Student: The target is a helix-turn-helix domain-containing protein from Catenibacterium: MNDLKMLTVEEVTDLLNTSKNTLTTLRETGALKAIKTGKNYMYSQEAVKRFQATFEGYSMDNLVNINASIEDVKSKQLGA

The starting binder is a nanobody: EVQLVESGGGVVQPGGSLRLSCAASGSISGIQIMAWYRQAPGKQRELVALILDDGITDSADSVKGRFTISRVNAKDTVYLQMNSLRPEDTALYYCYMRKLVGGIQSRYWGQGTLVTVSS

Backbone model:
């Protein structure tokens, strides 16, 4: 059974091997959901797993690519 | 619920400039992404540039350094400054906005404004 521990920004950047700036963009575009507790954002382990599963095979390295990936995933969900 | 109206398109010579405007009306609370797309005849619609609520921008490689997206301080107007225009920039340009409210994303499109770059 997975831990119910909420992940910090630092833990998520380590798990995803990415930068804080990229993580911020993923949150702001809606690609990766977070919970804001005051000034801090926390991430559930399920949200990170869902992000990894949803965007496997996509480029998520900059704002243009993140947006294109979100739209492509949406179109495939509607088309299926 | 949100209506987008583009303006500023026209015919321009290569190397010229145009500024496109997009006015949003209706329930514009919650808009987090504003963008311009374009579609040339026989091609797929492509992202040109986008701007987030916090002011972060990005643009497609094909227009980088030539096109700049911006907005006024409110979320109701977004601009695309197009410089050094080329014939391959000829397309119908669409304003696009995306709301994110309660985890639900809603997408809004304008009807388009035509840009023709011809020698």
């Amino acid at each position: 059974m997975n831990d119910l521990k909420m992940l910090t920004v630092e833990e998520v950047t380590d798990l995803l091997n990415t930068s804080k700036n990229t993580l911020t963009t993923l949150r702001e575009t809606g690609a990766l959901k977070a919970i804001k507790t005051g000034k801090n954002y926390m991430y559930s382990q399920e949200a990170v797993k869902r992000f990894q599963a949803t965007f496997e095979g996509y480029s998520m390295d900059n704002l243009v690519n993140i947006n294109a990936s979100i739209e492509d995933v949406k179109s495939k969900q509607l088309g299926a | 619920e949100v209506q987008l109206v583009e303006s500023g398109g026209g015919v321009v010579q290569p190397g010229g400039s145009l500024r496109l405007s997009c006015a949003a009306s209706g329930s514009i609370s919650g808009i987090q992404i504003m963008a311009w797309y374009r579609q040339a005849p026989g091609k797929q619609r492509e992202l040109v540039a986008l701007i987030l609520d916090d002011g972060i921008t990005d643009s497609a490689d094909s227009v980088k350094g030539r096109f700049t997206i911006s907005r006024v301080n409110a979320k109701d107007t977004v601009y695309l400054q197009m410089n050094s225009l080329r014939p391959e920039d000829t397309a119908l340009y669409y304003c696009y906005m995306r709301k994110l409210v309660g985890g639900i994303q809603s997408r809004y499109w304008g009807q388009g404004t035509l840009v023709t770059v011809s020698s």

How does it sit, numbering each chain sequentially?

Tutor: Every structure and outcome here is a computed estimate, with nothing measured. The binder's CDR2 residues Leu50, Leu52 and Asp58 gather around target Leu63 and Val64, while its Asp54 lies near target Glu28. From CDR3, Tyr96, Arg98 and Arg107 converge on target Glu71. This design is our first template.

Student: How do Leu50→Phe and Ser59→Arg in the binder affect binding?

Tutor: Very unfavourably, by prediction. Leu50 rests against target Leu63, Val64 and Asn67, while Ser59 grazes Val64. The mutant has no reliable placement. The ring may crowd that patch, but either substitution could be responsible.

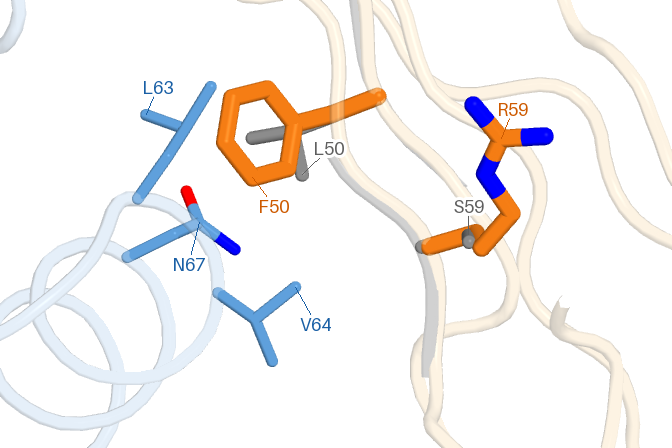
Leu50→Phe and Ser59→Arg overlaid on the template pose, old side chains gray, new ones orange, and target Leu63, Val64 and Asn67 blue. These views use one predicted model apiece and draw its polar contacts as dashes; some don't hold up in repeat predictions, and the text doesn't count them.

Student: What do Leu52→Tyr and Tyr96→Trp do to affinity?

Tutor: They lower predicted affinity sharply. Leu52 fits against target Glu28, Thr29 and Leu63, and Tyr96 hydrogen-bonds to Glu71. Both side chains grow, but without a credible mutant complex, the contacts cannot show which matters.

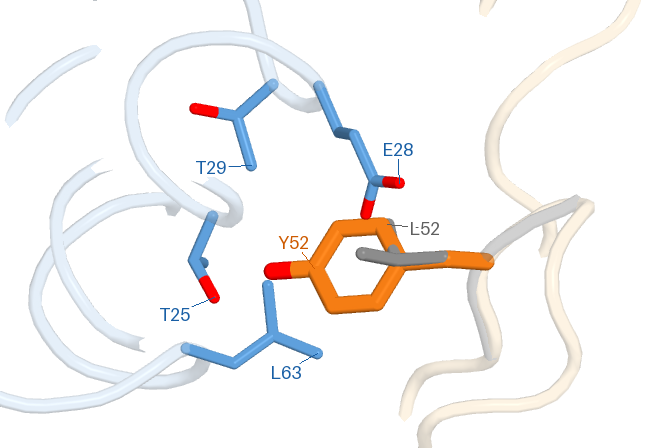
Leu52→Tyr overlaid on the template pose near target Glu28, Thr29 and Leu63.

Student: Is the mutant with Leu50→Ile and Asp54→Gln stronger than the template?

Tutor: Yes, it is predicted stronger, and becomes the template. Ile50 keeps target Leu63 and Asn67 but lets go of Val64. Neutral Gln54 only skims Thr24 and Glu28, and binder Leu52 gains Thr25. Removing an acid beside Glu28 plausibly relieves repulsion, though neither substitution is isolated.

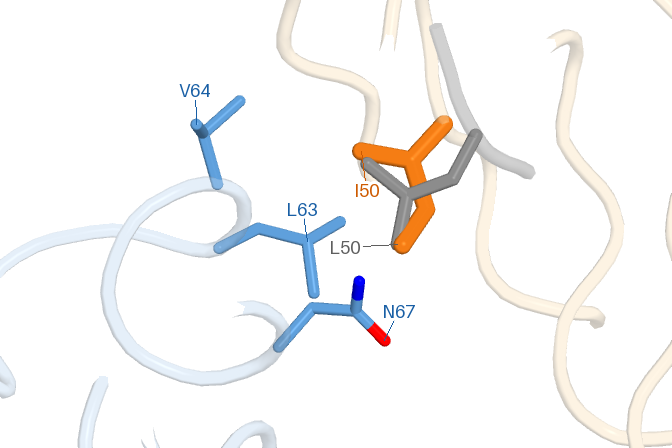
Leu50→Ile beside target Leu63, Val64 and Asn67.

Student: Would ordering Arg98→Asn with Leu100→His give me a better binder?

Tutor: No, a much worse one is expected. Arg98 hydrogen-bonds to target Asn67 and forms a salt bridge with Glu71; Leu100 merely brushes Arg27, Glu28 and Gly30. No dependable pose emerges, perhaps because short, neutral asparagine cannot replace that bridge.

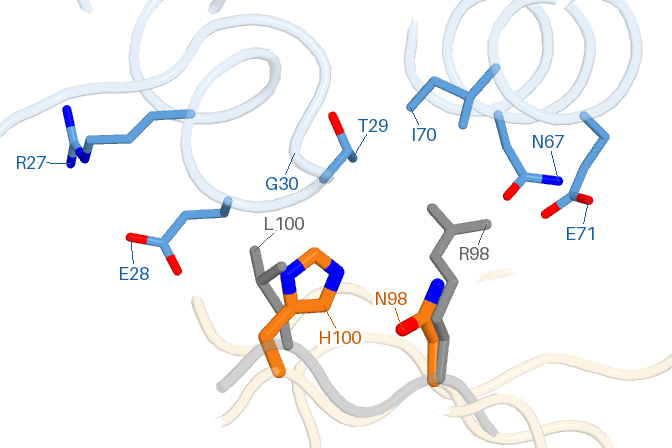
Arg98→Asn and Leu100→His overlaid on the template pose near target Glu28, Asn67 and Glu71.

Student: Would Arg98→Ile with Leu100→Arg disrupt binding?

Tutor: Yes, modelled binding is badly disrupted, leaving the pose uncertain. Isoleucine cannot make Arg98's polar links to target Asn67 and Glu71, and an arginine two positions along apparently cannot compensate.

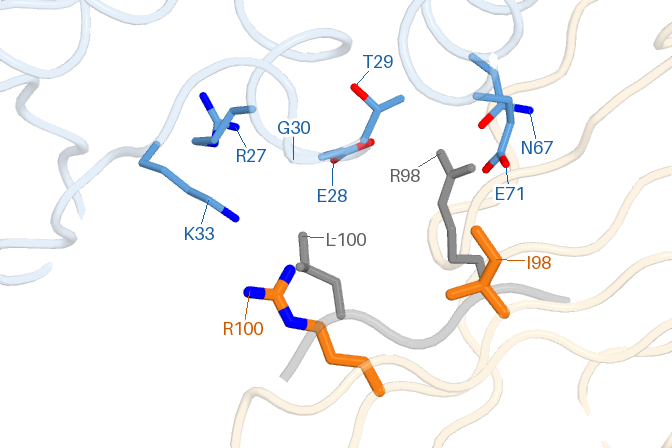
Arg98→Ile and Leu100→Arg with target Arg27, Lys33, Asn67 and Glu71.

Student: With Leu52→Phe and Ser59→Lys, would you call the binder stronger or weaker?

Tutor: Far weaker in the prediction, with no convincing placement. Template Leu52 lies against target Thr25 and Leu63, while Ser59 hardly reaches Val64. A ring may be too bulky at 52, although the added positive charge is also suspect.

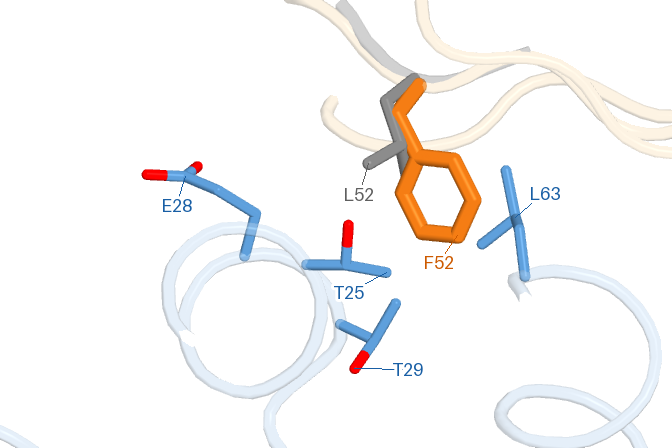
Leu52→Phe overlaid on the template pose near target Thr25 and Leu63.

Student: How would you characterise Ile50→Leu with Arg107→Tyr?

Tutor: Very unfavourable: computed binding suffers, and the pose is unresolved. Ile50 contacts target Leu63 and Asn67, as leucine does in the starting design. That points tentatively to losing Arg107's salt bridge with Glu71, or to the combination.

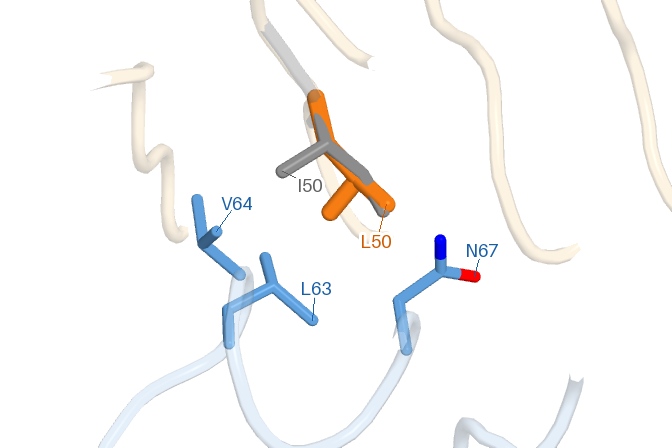
Ile50→Leu overlaid on the template pose near target Leu63, Val64 and Asn67.

Student: What happens to affinity with Ile33→Leu and Gln54→Asp?

Tutor: It is predicted to fall. In CDR1, Ile33 leans on target Thr29, whereas Leu33 only grazes Asn67. Asp54 returns a negative charge beside Glu28, and binder Asp58 loses its hydrogen bond to Leu63's backbone. Repulsion and poorer packing may both contribute.

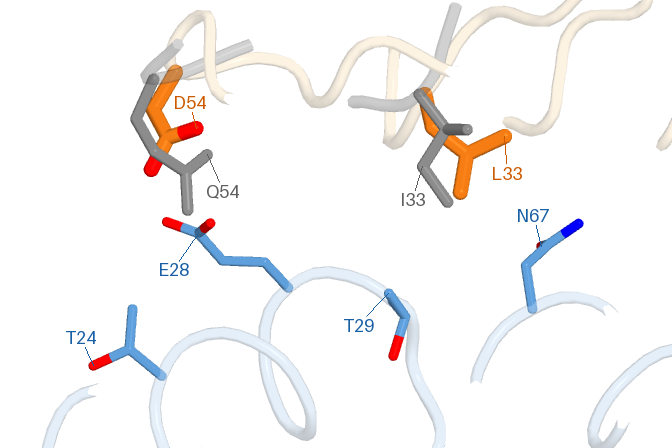
Ile33→Leu and Gln54→Asp with target Glu28, Thr29 and Asn67.

Student: Does Ile33→Val with Thr57→Gln bind more strongly than the template?

Tutor: Yes, as modelled, and both are carried forward. The smaller Val33 only skims target Glu28 and Thr29, and position 57 stays marginal to Leu63. Elsewhere, binder Leu52 gains packing against Thr29, and Gln54 against Glu28. CDR2 may settle better, but the substituted residues' own contacts don't explain the gain.

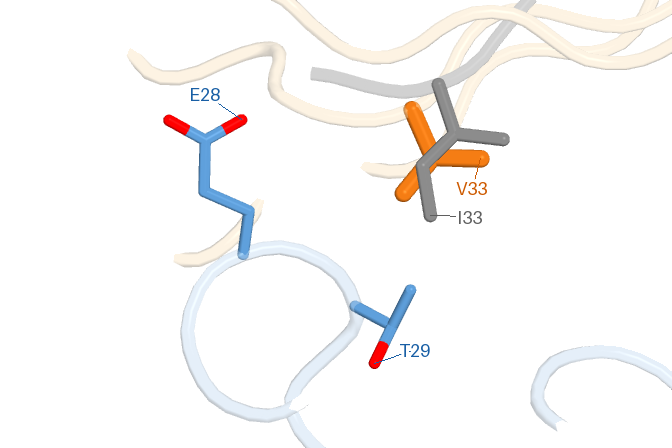
Ile33→Val beside target Glu28 and Thr29.

Student: Would I get a better binder from Ile50→Glu and Tyr96→Phe?

Tutor: No, the prediction is far worse, with no trustworthy pose. Glutamate would put a charge against hydrophobic target Leu63, where Ile50 sits, and phenylalanine lacks the hydroxyl that bonds to Glu71. Either could be costly.

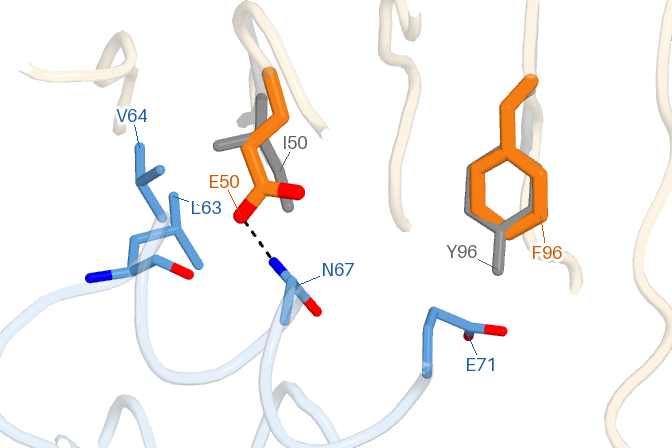
Ile50→Glu and Tyr96→Phe with target Leu63, Asn67 and Glu71.

Student: Do Gln32→Glu and Arg107→Gly disturb binding?

Tutor: Yes, predicted binding weakens. Where Gln32 brushes target Glu28, Glu32 presses against it and forms a salt bridge with Arg27. But Gly107 gives up Glu71 and Lys74, binder Tyr96 and Arg98 lose their bonds to Glu71, and Arg98 loses its bond to Asn67. Those losses seem to outweigh the new bridge.

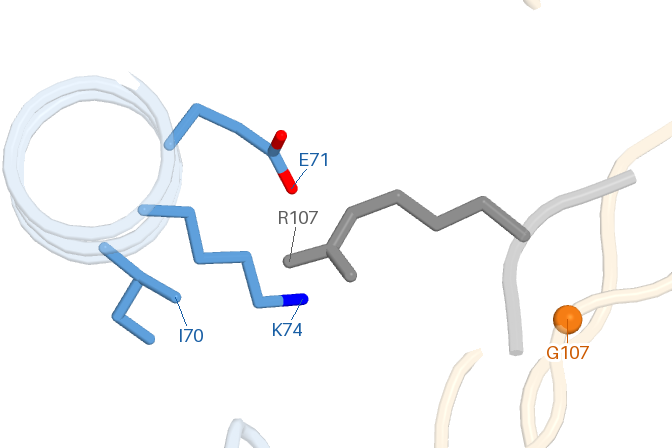
Arg107→Gly near target Ile70, Glu71 and Lys74.

Student: And Gln32→Glu with Arg107→His: stronger or weaker?

Tutor: Weaker, by computation. Glu32 now only grazes target Arg27 and Glu28, and His107 scarcely reaches Lys74. Binder Tyr37 gains a hydrogen bond to Glu71, yet Tyr96 and Arg98 lose the same bonds again. Arg107 may help hold that network together, though both mutants also share Glu32.

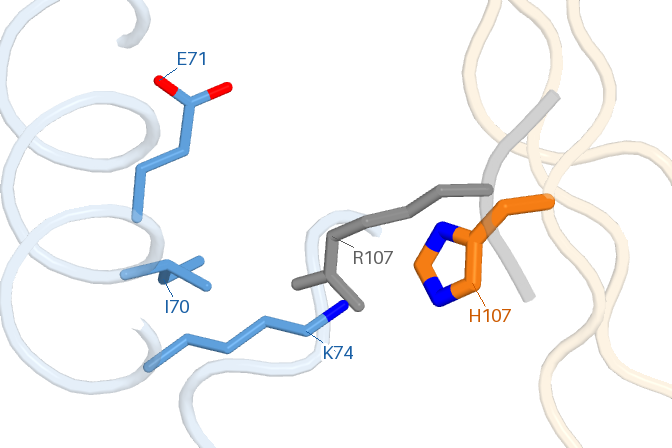
Arg107→His near target Ile70, Glu71 and Lys74.

Student: What is the effect of Leu52→Ile with Asp58→Trp?

Tutor: Strongly unfavourable for predicted binding, with no clear placement. Leu52 contacts target Thr25, Thr29 and Leu63; Asp58 nestles against Leu63 and Val64 and hydrogen-bonds to Val64's backbone. Tryptophan probably cannot reproduce that compact polar contact, and isoleucine's different branching may also matter.

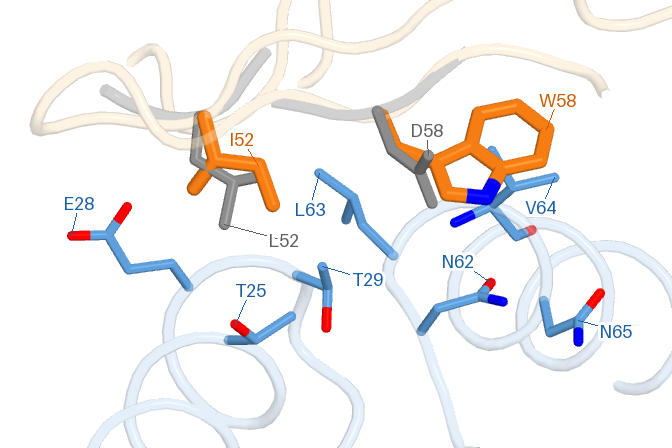
Leu52→Ile and Asp58→Trp overlaid on the template pose near target Thr29, Leu63 and Val64.

Student: What do Gly103→Tyr and Arg107→Tyr do to affinity?

Tutor: They are expected to lower it. Tyr103 lies against target Lys33, which glycine hardly reaches. Tyr107 keeps contact with Lys74 and removes the like-charge pairing there, but forfeits the Glu71 salt bridge. That bridge seems worth more than the added packing.

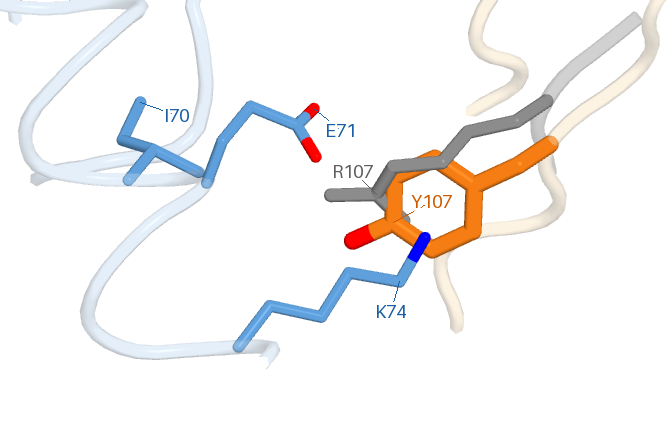
Arg107→Tyr near target Ile70, Glu71 and Lys74.

Student: Is Gln32→Tyr with Asp58→Val stronger than the template?

Tutor: No, it is modelled as much weaker, without a reliable pose. Gln32 has little contact with target Glu28 to lose, whereas valine's side chain cannot keep Asp58's hydrogen bond to Val64. That loss is a plausible cause, though Tyr32 could contribute.

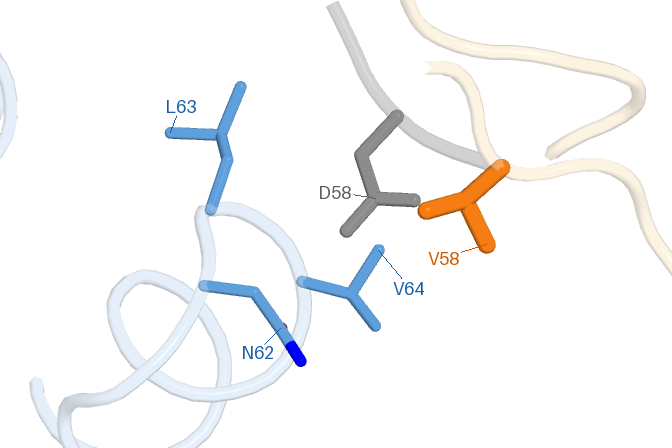
Asp58→Val beside target Asn62, Leu63 and Val64.

Student: Would ordering Leu52→Tyr with Ile56→Val improve my binder?

Tutor: No, expect a far worse one, with no settled placement. Ile56 only skirts target Asn21, Thr25 and Leu63, while Leu52 is packed among Thr25, Thr29 and Leu63. Every replacement of Leu52 so far fares badly, suggesting a shape requirement, although each has a companion substitution.

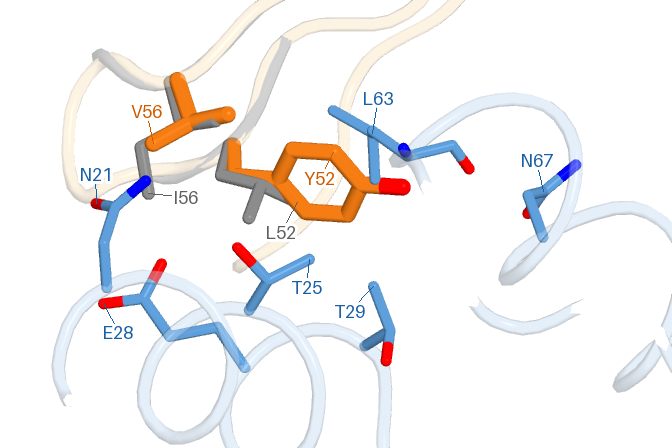
Leu52→Tyr and Ile56→Val overlaid on the template pose near target Thr25, Thr29 and Leu63.

Student: Would Tyr96→Trp with Leu100→Asp disrupt binding?

Tutor: No, predicted binding improves, and this becomes the template. Trp96 trades a hydrogen bond to target Glu71 for packing against Asn67 and Glu71. Where Leu100 brushes Arg27 and Gly30, Asp100 forms a salt bridge with Lys33. Binder Gln32 also settles against Glu28 and Thr29. Either substitution may help, and tolerance of Trp96 here casts suspicion on its earlier partner, Leu52→Tyr.

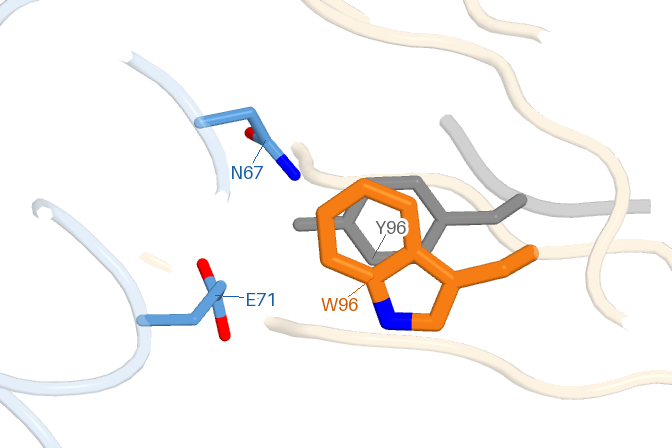
Tyr96→Trp beside target Asn67 and Glu71.

Student: Which design is best overall?

Tutor: That one, carrying Ile33→Val, Leu50→Ile, Asp54→Gln, Thr57→Gln, Tyr96→Trp and Leu100→Asp. It is predicted to be far better than the start, with moderate confidence in its interface: EVQLVESGGGVVQPGGSLRLSCAASGSISGIQVMAWYRQAPGKQRELVAIILDQGIQDSADSVKGRFTISRVNAKDTVYLQMNSLRPEDTALYYCWMRKDVGGIQSRYWGQGTLVTVSS

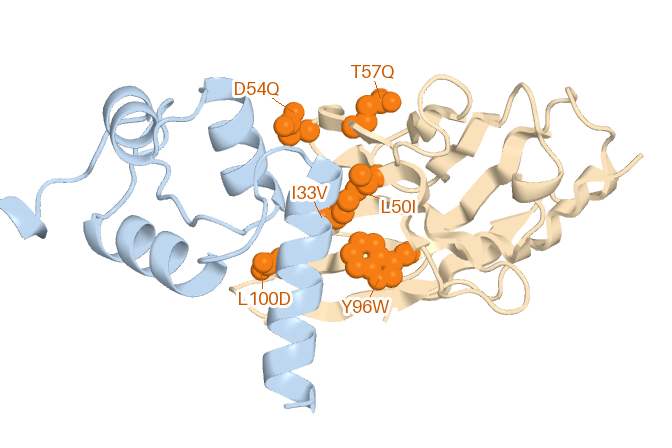
The final complex, target pale blue and binder pale orange, with side chains that differ from the start as orange spheres.

Student: So what does this target want from a binder?

Tutor: The predictions favour medium aliphatic side chains, Ile50 and Leu52, around target Leu63, with compact Asp58 bonding to Val64's backbone. They favour positive Arg98 and Arg107 facing target Glu71, with Trp96 packed alongside. At the edges, they suit neutral Gln54 near target Glu28 and acidic Asp100 near Lys33. Because substitutions come in pairs, each preference is an inference. On that evidence, avoid rings at 50 or 52, acids at 50 or 54, hydrophobic replacements at 58, and giving up either of those arginines.